The target was acylphosphatase.

Target sequence: MQDPNIETLFIIVHGKVQGVGYRHATVRRAHMLGVTGWVQNMENGTVQAMVQGSPDQVDHMLEWMRRGPPAASVTELESRREDGGRRFKHFAQH

Starting nanobody, numbered sequentially along the chain: EVQLVESGGGLVQPGRSLTLSCAASGFTSSFATLGWYRQAPGKQRELVALIIGSKTYYADSVKGRFTISRDNAKNSIYLQMNSLRPEDTALYYCAKLYIVTGKFTNDNAFYWGQGTQVTVSS

Computed backbone of the complex, before any changes:
Amino acid sequence: MQDPNIETLFIIVHGKVQGVGYRHATVRRAHMLGVTGWVQNMENGTVQAMVQGSPDQVDHMLEWMRRGPPAASVTELESRREDGGRRFKHFAQH
Amino acid sequence: EVQLVESGGGLVQPGRSLTLSCAASGFTSSFATLGWYRQAPGKQRELVALIIGSKTYYADSVKGRFTISRDNAKNSIYLQMNSLRPEDTALYYCAKLYIVTGKFTNDNAFYWGQGTQVTVSS
Repeated sequence: MQDPNIETLFIIVHGKVQGVGYRHATVRRAHMLGVTGWVQNMENGTVQAMVQGSPDQVDHMLEWMRRGPPAASVTELESRREDGGRRFKHFAQH
Repeated sequence: EVQLVESGGGLVQPGRSLTLSCAASGFTSSFATLGWYRQAPGKQRELVALIIGSKTYYADSVKGRFTISRDNAKNSIYLQMNSLRPEDTALYYCAKLYIVTGKFTNDNAFYWGQGTQVTVSS
């Protein structure tokens, strides 16, 4: 997708977010929205992600990620802009 | 392309009201995190109000006087400013953010409007 407004965000998800199906659900939601990037569990108990898409795609993705799947309890979601030129072709679970 | 266009600023007497508007384009405002900032002469830009989904947040200096709202049909947000004071004099900016925490700085705003001037003076 060639779009002058492609956003790339690095995200850290805090809360009860591992062992609750969060990564799997995140991949499904990203595919439904057309968002690319990746999601990964971290040893410190957080989930980290890279989220790339149009402003609308990213807004919808973050709205979902603040809730997560039913078993998750998201307490905080940090984000920052990634200004690199890397383009992701799909949304991968790491 | 994301654009934010503010309007509604002006010169008003203390104690009066103004409504600022921010017309959004290039995204659907209903799912966005949007906010109002202001910058007085010689001061740093500061958060005034923020709307995330259905939740609203305000700076202490404006609580009870200012109200942020969203009109999805017009793809716009508004700032109703009541009981204006001379210290509310500033250039007011609409901003689009991707913040999902309570920590909130200018570094988290991805897009800014041009600003609209509000001057509160006799």

Every structure here, and every gain, loss or tie in binding, was computed rather than measured.

## Round 1

The p.Phe27Lys/p.Thr101Met/p.Phe110Asp variant's affinity was estimated to be far lower than that of the starting nanobody, the first template. In the template, Phe110 lay against target Leu9 and Arg81 and made a backbone hydrogen bond to Arg81. Binder Thr101 rested on target Glu76 and Leu77, while binder Phe27 only grazed the surface. The variant could not be placed reliably, so its contacts were unknown, but putting a carboxylate beside a leucine may have been costly.

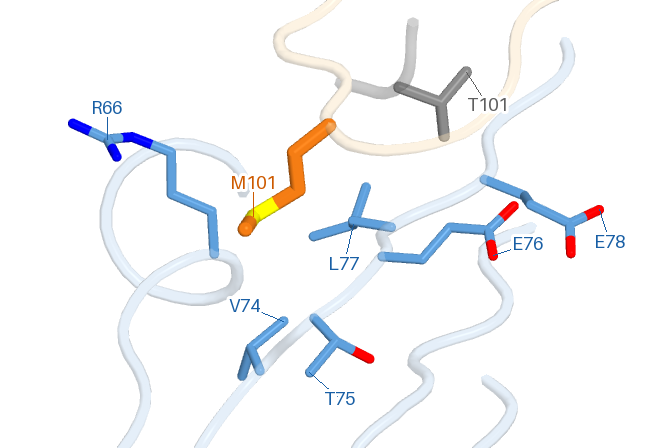
Close-up of p.Thr101Met, with the old side chain gray, the new one orange and target residues, including Glu76 and Leu77, blue. The close-ups each come from a single predicted structure, whose polar contacts are dashed; the description keeps to bonds found in a majority of the models.

## Round 2

Applied to the template, p.Phe27Tyr/p.Ile52Leu/p.Ala109Asp was predicted to disfavor binding. Binder Tyr27 skimmed target Pro55, Asp56 and Asp59 just as phenylalanine had. Binder positions 52 and 109 lost their faint contacts with target Arg66 and Arg81, respectively, while binder Thr28 and Ser29 gained hydrogen bonds to target Asp56. These mixed changes did not explain the decline.

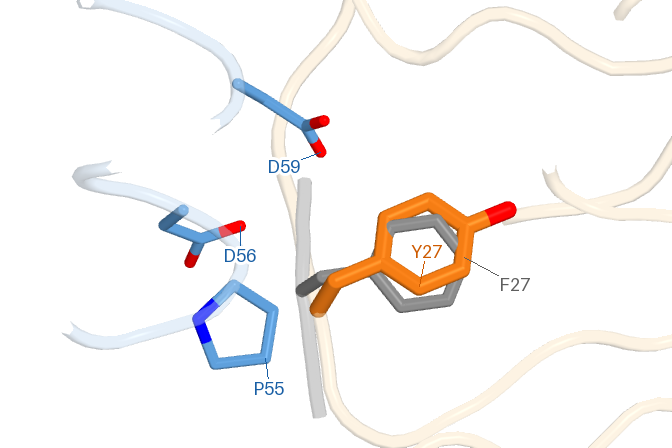
The p.Phe27Tyr mutation beside target Pro55, Asp56 and Asp59.

## Round 3

With p.Ile52Asp/p.Lys96Tyr/p.Ile99Leu introduced, binding was expected to weaken sharply. Template Lys96 formed a salt bridge with target Asp59, whereas both isoleucines made only marginal contact. No trustworthy complex emerged for the variant. Tyrosine cannot supply lysine's positive charge, which made the bridge a plausible suspect, though it was not tested alone.

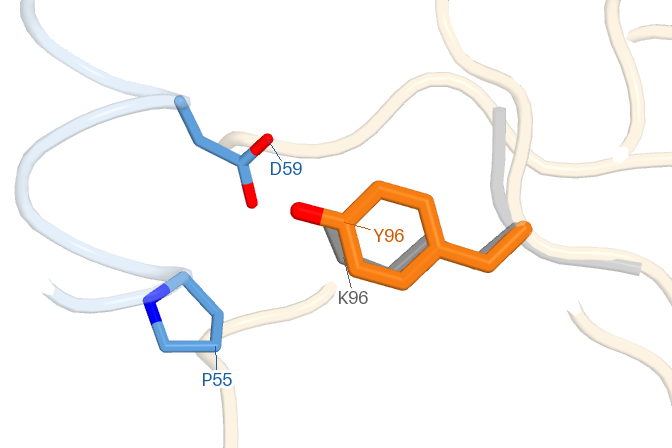
The p.Lys96Tyr mutation, overlaid on the template's pose, with target Pro55 and Asp59.

## Round 4

The p.Phe31Trp/p.Tyr98Ile/p.Val100Leu variant's estimated affinity fell far below the template's. Binder Tyr98 had nestled among target Glu7, Leu9, Val58 and Leu62, spanning strand and helix, with a backbone hydrogen bond to target Ser79. Binder Phe31 had met target His60, and binder Val100 had met target Arg66 and Leu77. The new arrangement was uncertain, but a short, branched isoleucine probably could not cover the same surface as the tyrosine ring.

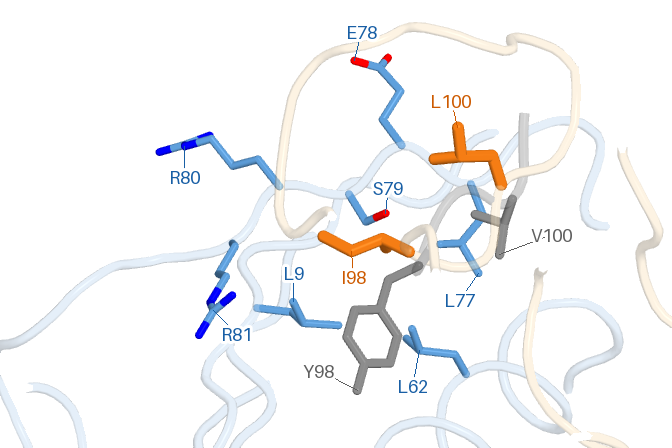
The p.Tyr98Ile/p.Val100Leu mutations near target Leu9, Leu62, Leu77 and Ser79.

## Round 5

On the template, p.Tyr98Leu/p.Val100Tyr/p.Phe110Gln strongly disfavored modelled binding. All the replaced residues belonged to the binder's CDR3 loop and had pressed against the target, and the variant found no convincing orientation. Removing both rings from around target Leu9 may have dismantled a hydrophobic cluster.

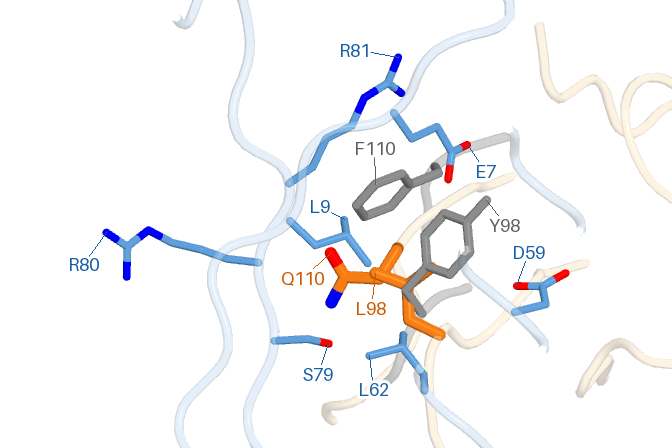
The p.Tyr98Leu/p.Phe110Gln mutations with target Glu7, Leu9, Leu62 and Arg81.

## Round 6

Introducing p.Phe27Arg/p.Asn108Ser/p.Phe110Trp was predicted to weaken binding greatly. Of these template residues, only Phe110 had substantial contacts; Asn108, for instance, merely brushed target Ser79. The variant's placement was unresolved. Tryptophan kept position 110 aromatic, so its bulk may have been the problem, although the other mutations could not be excluded.

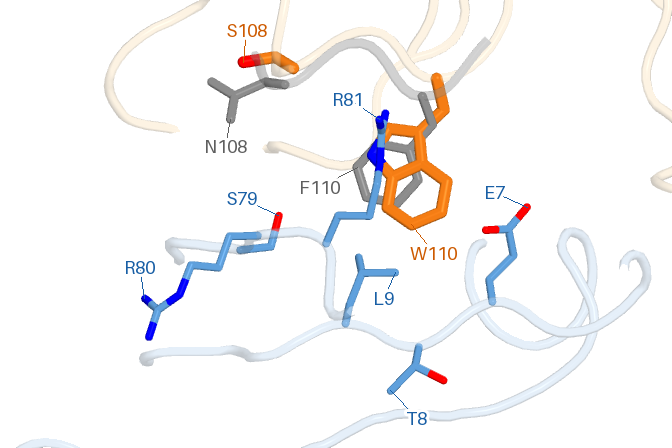
The p.Asn108Ser/p.Phe110Trp mutations with target Leu9, Ser79, Arg80 and Arg81.

## Round 7

For p.Lys96Arg/p.Tyr98Arg/p.Phe110Tyr, affinity was estimated to be far lower than the template's. The swaps at binder positions 96 and 110 were conservative, but Arg98 brought a charge to a position that had faced target Leu9, Val58 and Leu62. Burying charge among such residues is expensive, a possible explanation that could not be checked without a dependable model.

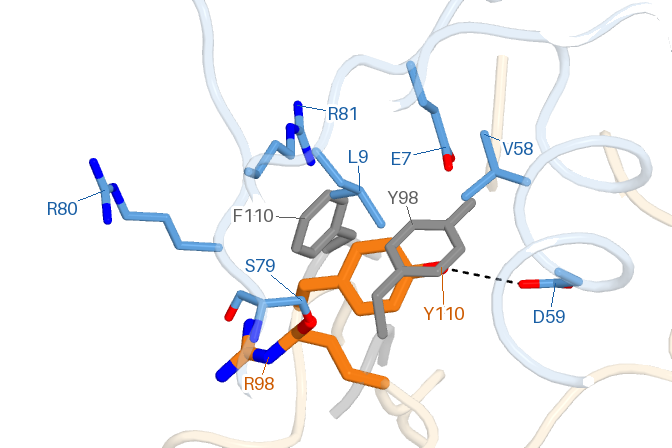
The p.Tyr98Arg/p.Phe110Tyr mutations near target Glu7, Leu9, Val58 and Arg81.

## Round 8

Applied to the template, p.Tyr98Trp/p.Thr101His/p.Tyr111Asp was computed to disfavor binding heavily. Binder Tyr111 had both leaned on and hydrogen-bonded to target Glu7. The new contacts could not be established, but aspartate might have repelled that glutamate, and tryptophan might have been too broad for the space binder Tyr98 had filled.

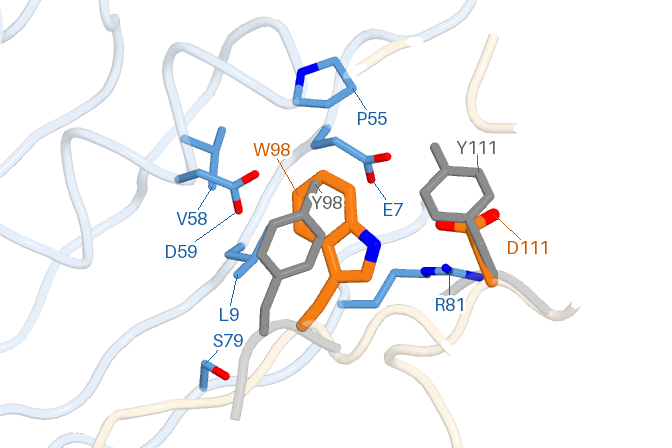
The p.Tyr98Trp/p.Tyr111Asp mutations, overlaid on the template's pose, with target Glu7, Leu9 and Val58.

## Round 9

With p.Phe31Tyr/p.Val100Phe/p.Thr101Ser in the binder, binding was expected to stay about the same, and the template was retained. Binder Tyr31 kept the contact with target His60. Binder Phe100 had no lasting contact where valine had reached target Arg66 and Leu77, and binder Ser101 only grazed target Glu76 and Leu77.

Elsewhere, binder Tyr98 lost its backbone bond to target Ser79 but gained contact with Asp59, while binder Ile99 settled onto target Leu62 and Leu77. The loop seemed to have shifted, with gains offsetting losses.

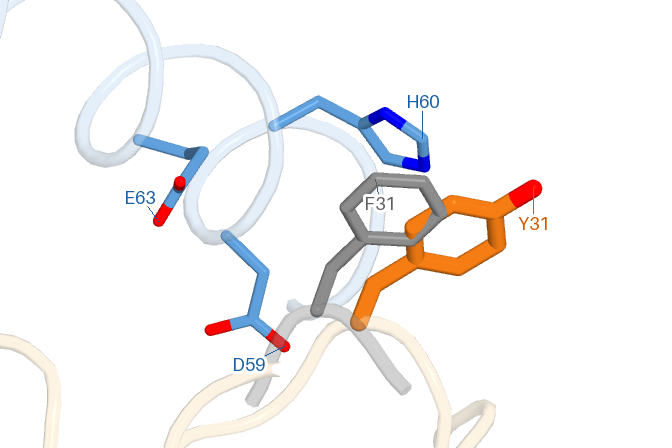
The p.Phe31Tyr mutation beside target Asp59, His60 and Glu63.

## Round 10

The p.Phe31Gln/p.Thr33Arg/p.Tyr98Ser variant's predicted affinity was much lower than the template's. Serine left almost none of binder Tyr98's packing surface, and glutamine removed the ring facing target His60. Binder Thr33 had sat at the fringe of target Arg66, where another arginine risked repulsion. Any of these could have contributed, and no clear binding mode was found.

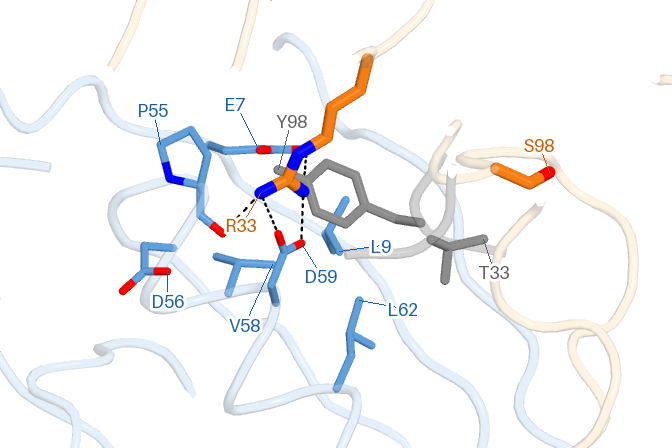
The p.Thr33Arg/p.Tyr98Ser mutations with target Leu9, Val58, Asp59 and Leu62.

## Round 11

Added to the template, p.Phe27Asn/p.Tyr98Met/p.Tyr111Ala strongly disfavored predicted binding. Both binder tyrosines had contacted target Glu7, and alanine could not reproduce Tyr111's side-chain hydrogen bond. Methionine is hydrophobic but flexible, and was perhaps a poor substitute for a flat, rigid ring. The variant's geometry was too uncertain to confirm either idea.

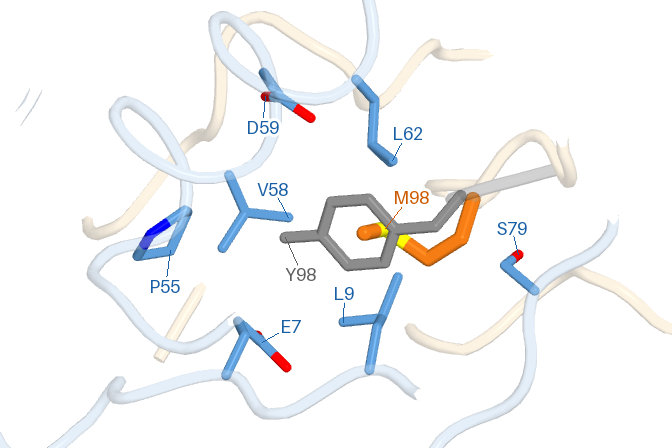
The p.Tyr98Met mutation, overlaid on the template's pose, with target Glu7, Leu9, Val58 and Leu62.

## Round 12

Once p.Phe31Ile/p.Lys96His/p.Phe110Glu was introduced, computed binding weakened severely. Histidine is shorter than lysine and mostly uncharged at neutral pH, so it was unlikely to maintain the bridge to target Asp59. The rings that had faced target His60 and Leu9 were also gone, and the variant could not be positioned with confidence.

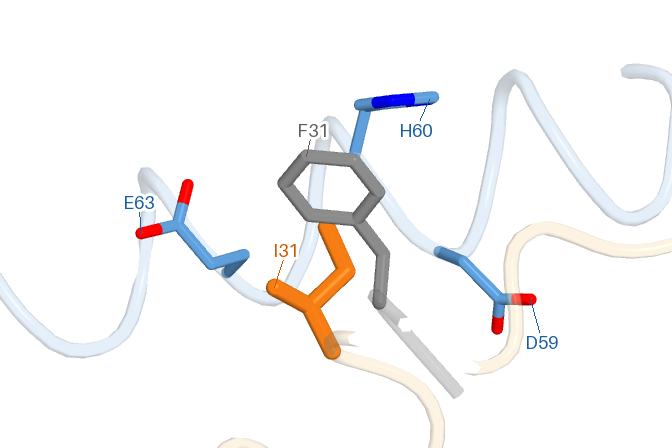
The p.Phe31Ile mutation, overlaid on the template's pose, with target Asp59, His60 and Glu63.

## Round 13

The affinity of p.Phe31Ser/p.Ala32Asn/p.Lys96His was estimated to be far below the template's. These binder positions had all faced one target helix, with Phe31 on its His60, Lys96 paired with its Asp59, and Ala32 just reaching that aspartate. No reliable complex was obtained even with binder Tyr98 and Phe110 intact, suggesting that the helix contacts mattered in their own right.

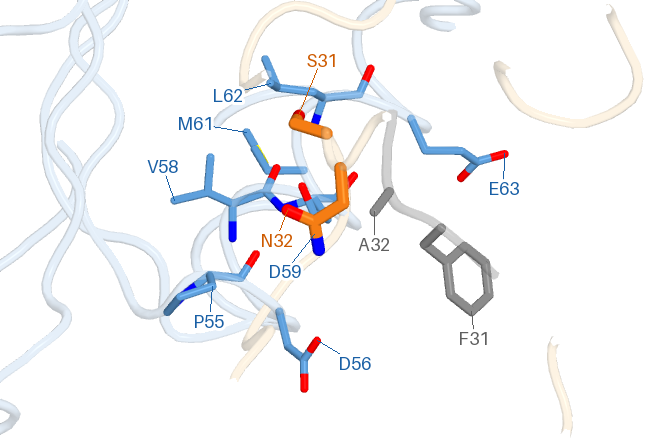
The p.Phe31Ser/p.Ala32Asn mutations, overlaid on the template's pose, with target Asp56, Asp59 and Glu63.

## Round 14

Applied to the template, p.Thr28Ser/p.Phe31Tyr/p.Gly102Leu was predicted to favor binding, and this variant became the template. In CDR1, Ser28 preserved the backbone hydrogen bond to target Asp56, while Tyr31 stayed on target His60 and also reached Glu63. Binder position 102 had no persistent contact before or after.

A hydroxyl-bearing ring plausibly suited this polar stretch of helix. However, Tyr31 had also appeared in the neutral round 9, and replacing glycine might have stiffened CDR3, so no single mutation could be credited.

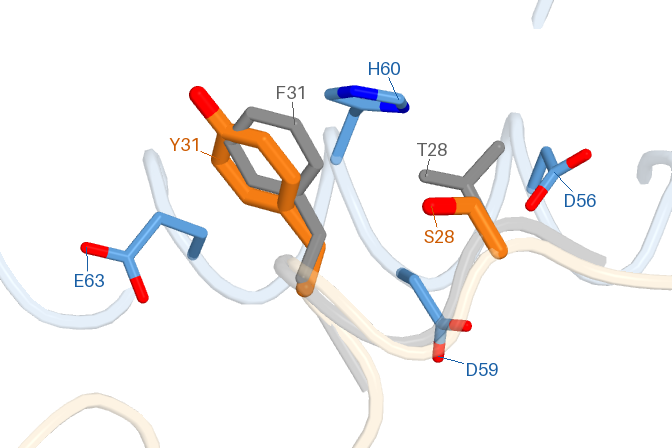
The p.Thr28Ser/p.Phe31Tyr mutations with target Asp56, His60 and Glu63.

## Round 15

With p.Leu97Ala/p.Val100Thr/p.Thr105Val introduced, binding was expected to improve, and all three mutations were carried forward. In the round 14 template, Val100 no longer held a stable contact, whereas Thr100 sat against target Leu62 and Arg66. Threonine has roughly valine's shape but carries a hydroxyl, which may have suited this partly polar spot.

Binder positions 97 and 105 lacked steady contacts in both designs, yet CDR3 engaged differently. Its Tyr98, Phe104 and Asn106 gained packing against target Arg81, Glu76 and Arg80, respectively, while its Phe110 stopped resting on target Leu9 and Arg81. Some of the benefit may therefore have come from reshaping the loop.

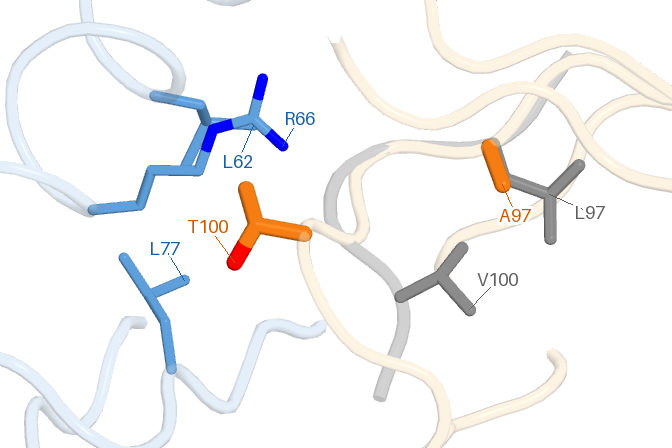
The p.Leu97Ala/p.Val100Thr mutations with target Leu62, Arg66 and Leu77.

## Round 16

The p.Ser54Gly/p.Thr101Ser/p.Asn108Ser variant's affinity was estimated to be higher than the template's, and its mutations were kept. Binder Thr101 had by then formed a hydrogen bond to target Glu76, which serine preserved. Binder Ser108 gave up asparagine's packing against target Arg80, kept its backbone bond to target Arg81 and added a side-chain bond to that residue's backbone. Binder position 54 made no consistent contact either way. The short hydroxyl side chain may have fastened the loop to the target strand, though its effect was not isolated.

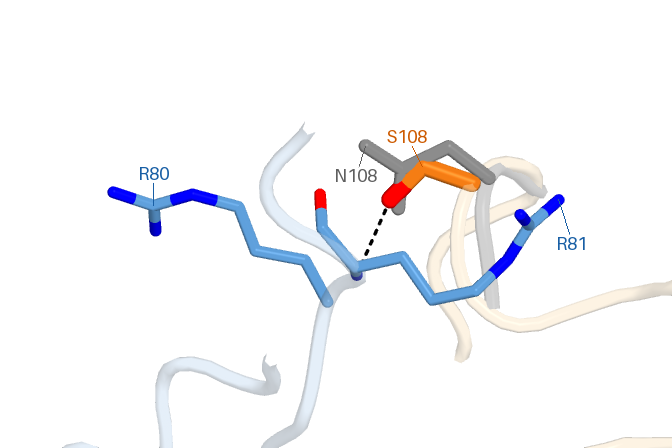
The p.Asn108Ser mutation beside target Arg80 and Arg81.

## What the predictions favored

The best design combined the mutations of rounds 14, 15 and 16, and was predicted to bind far better than the starting nanobody.

Final sequence: EVQLVESGGGLVQPGRSLTLSCAASGFSSSYATLGWYRQAPGKQRELVALIIGGKTYYADSVKGRFTISRDNAKNSIYLQMNSLRPEDTALYYCAKAYITSLKFVNDSAFYWGQGTQVTVSS

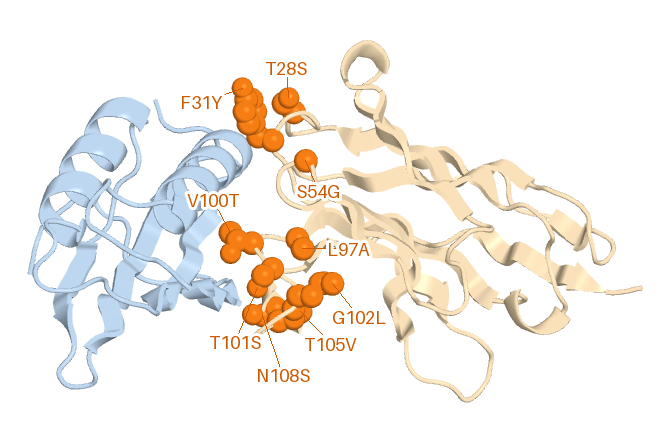
The final complex, with the target pale blue, the binder pale orange and side chains that differ from the start as orange spheres.

The predictions favored a binder with Tyr98 across the target's Leu9, Val58 and Leu62 patch, a positive Lys96 opposite target Asp59, and Tyr111 hydrogen-bonded to target Glu7. They also favored keeping binder Phe110, although only its backbone bond to target Arg81 remained at the end. Around that core, they preferred tyrosine at binder position 31, against target His60 and Glu63, and small hydroxyl side chains at binder positions 100, 101 and 108, facing target Arg66, Glu76 and Arg81, respectively.

The changes to avoid were replacements of binder Lys96, Tyr98 or Phe110, even with similar residues, since every large predicted loss included at least one. Replacing binder Tyr111 also looked risky, but was only tried alongside a Tyr98 mutation. Because mutations always came in groups, each of these preferences remained an inference.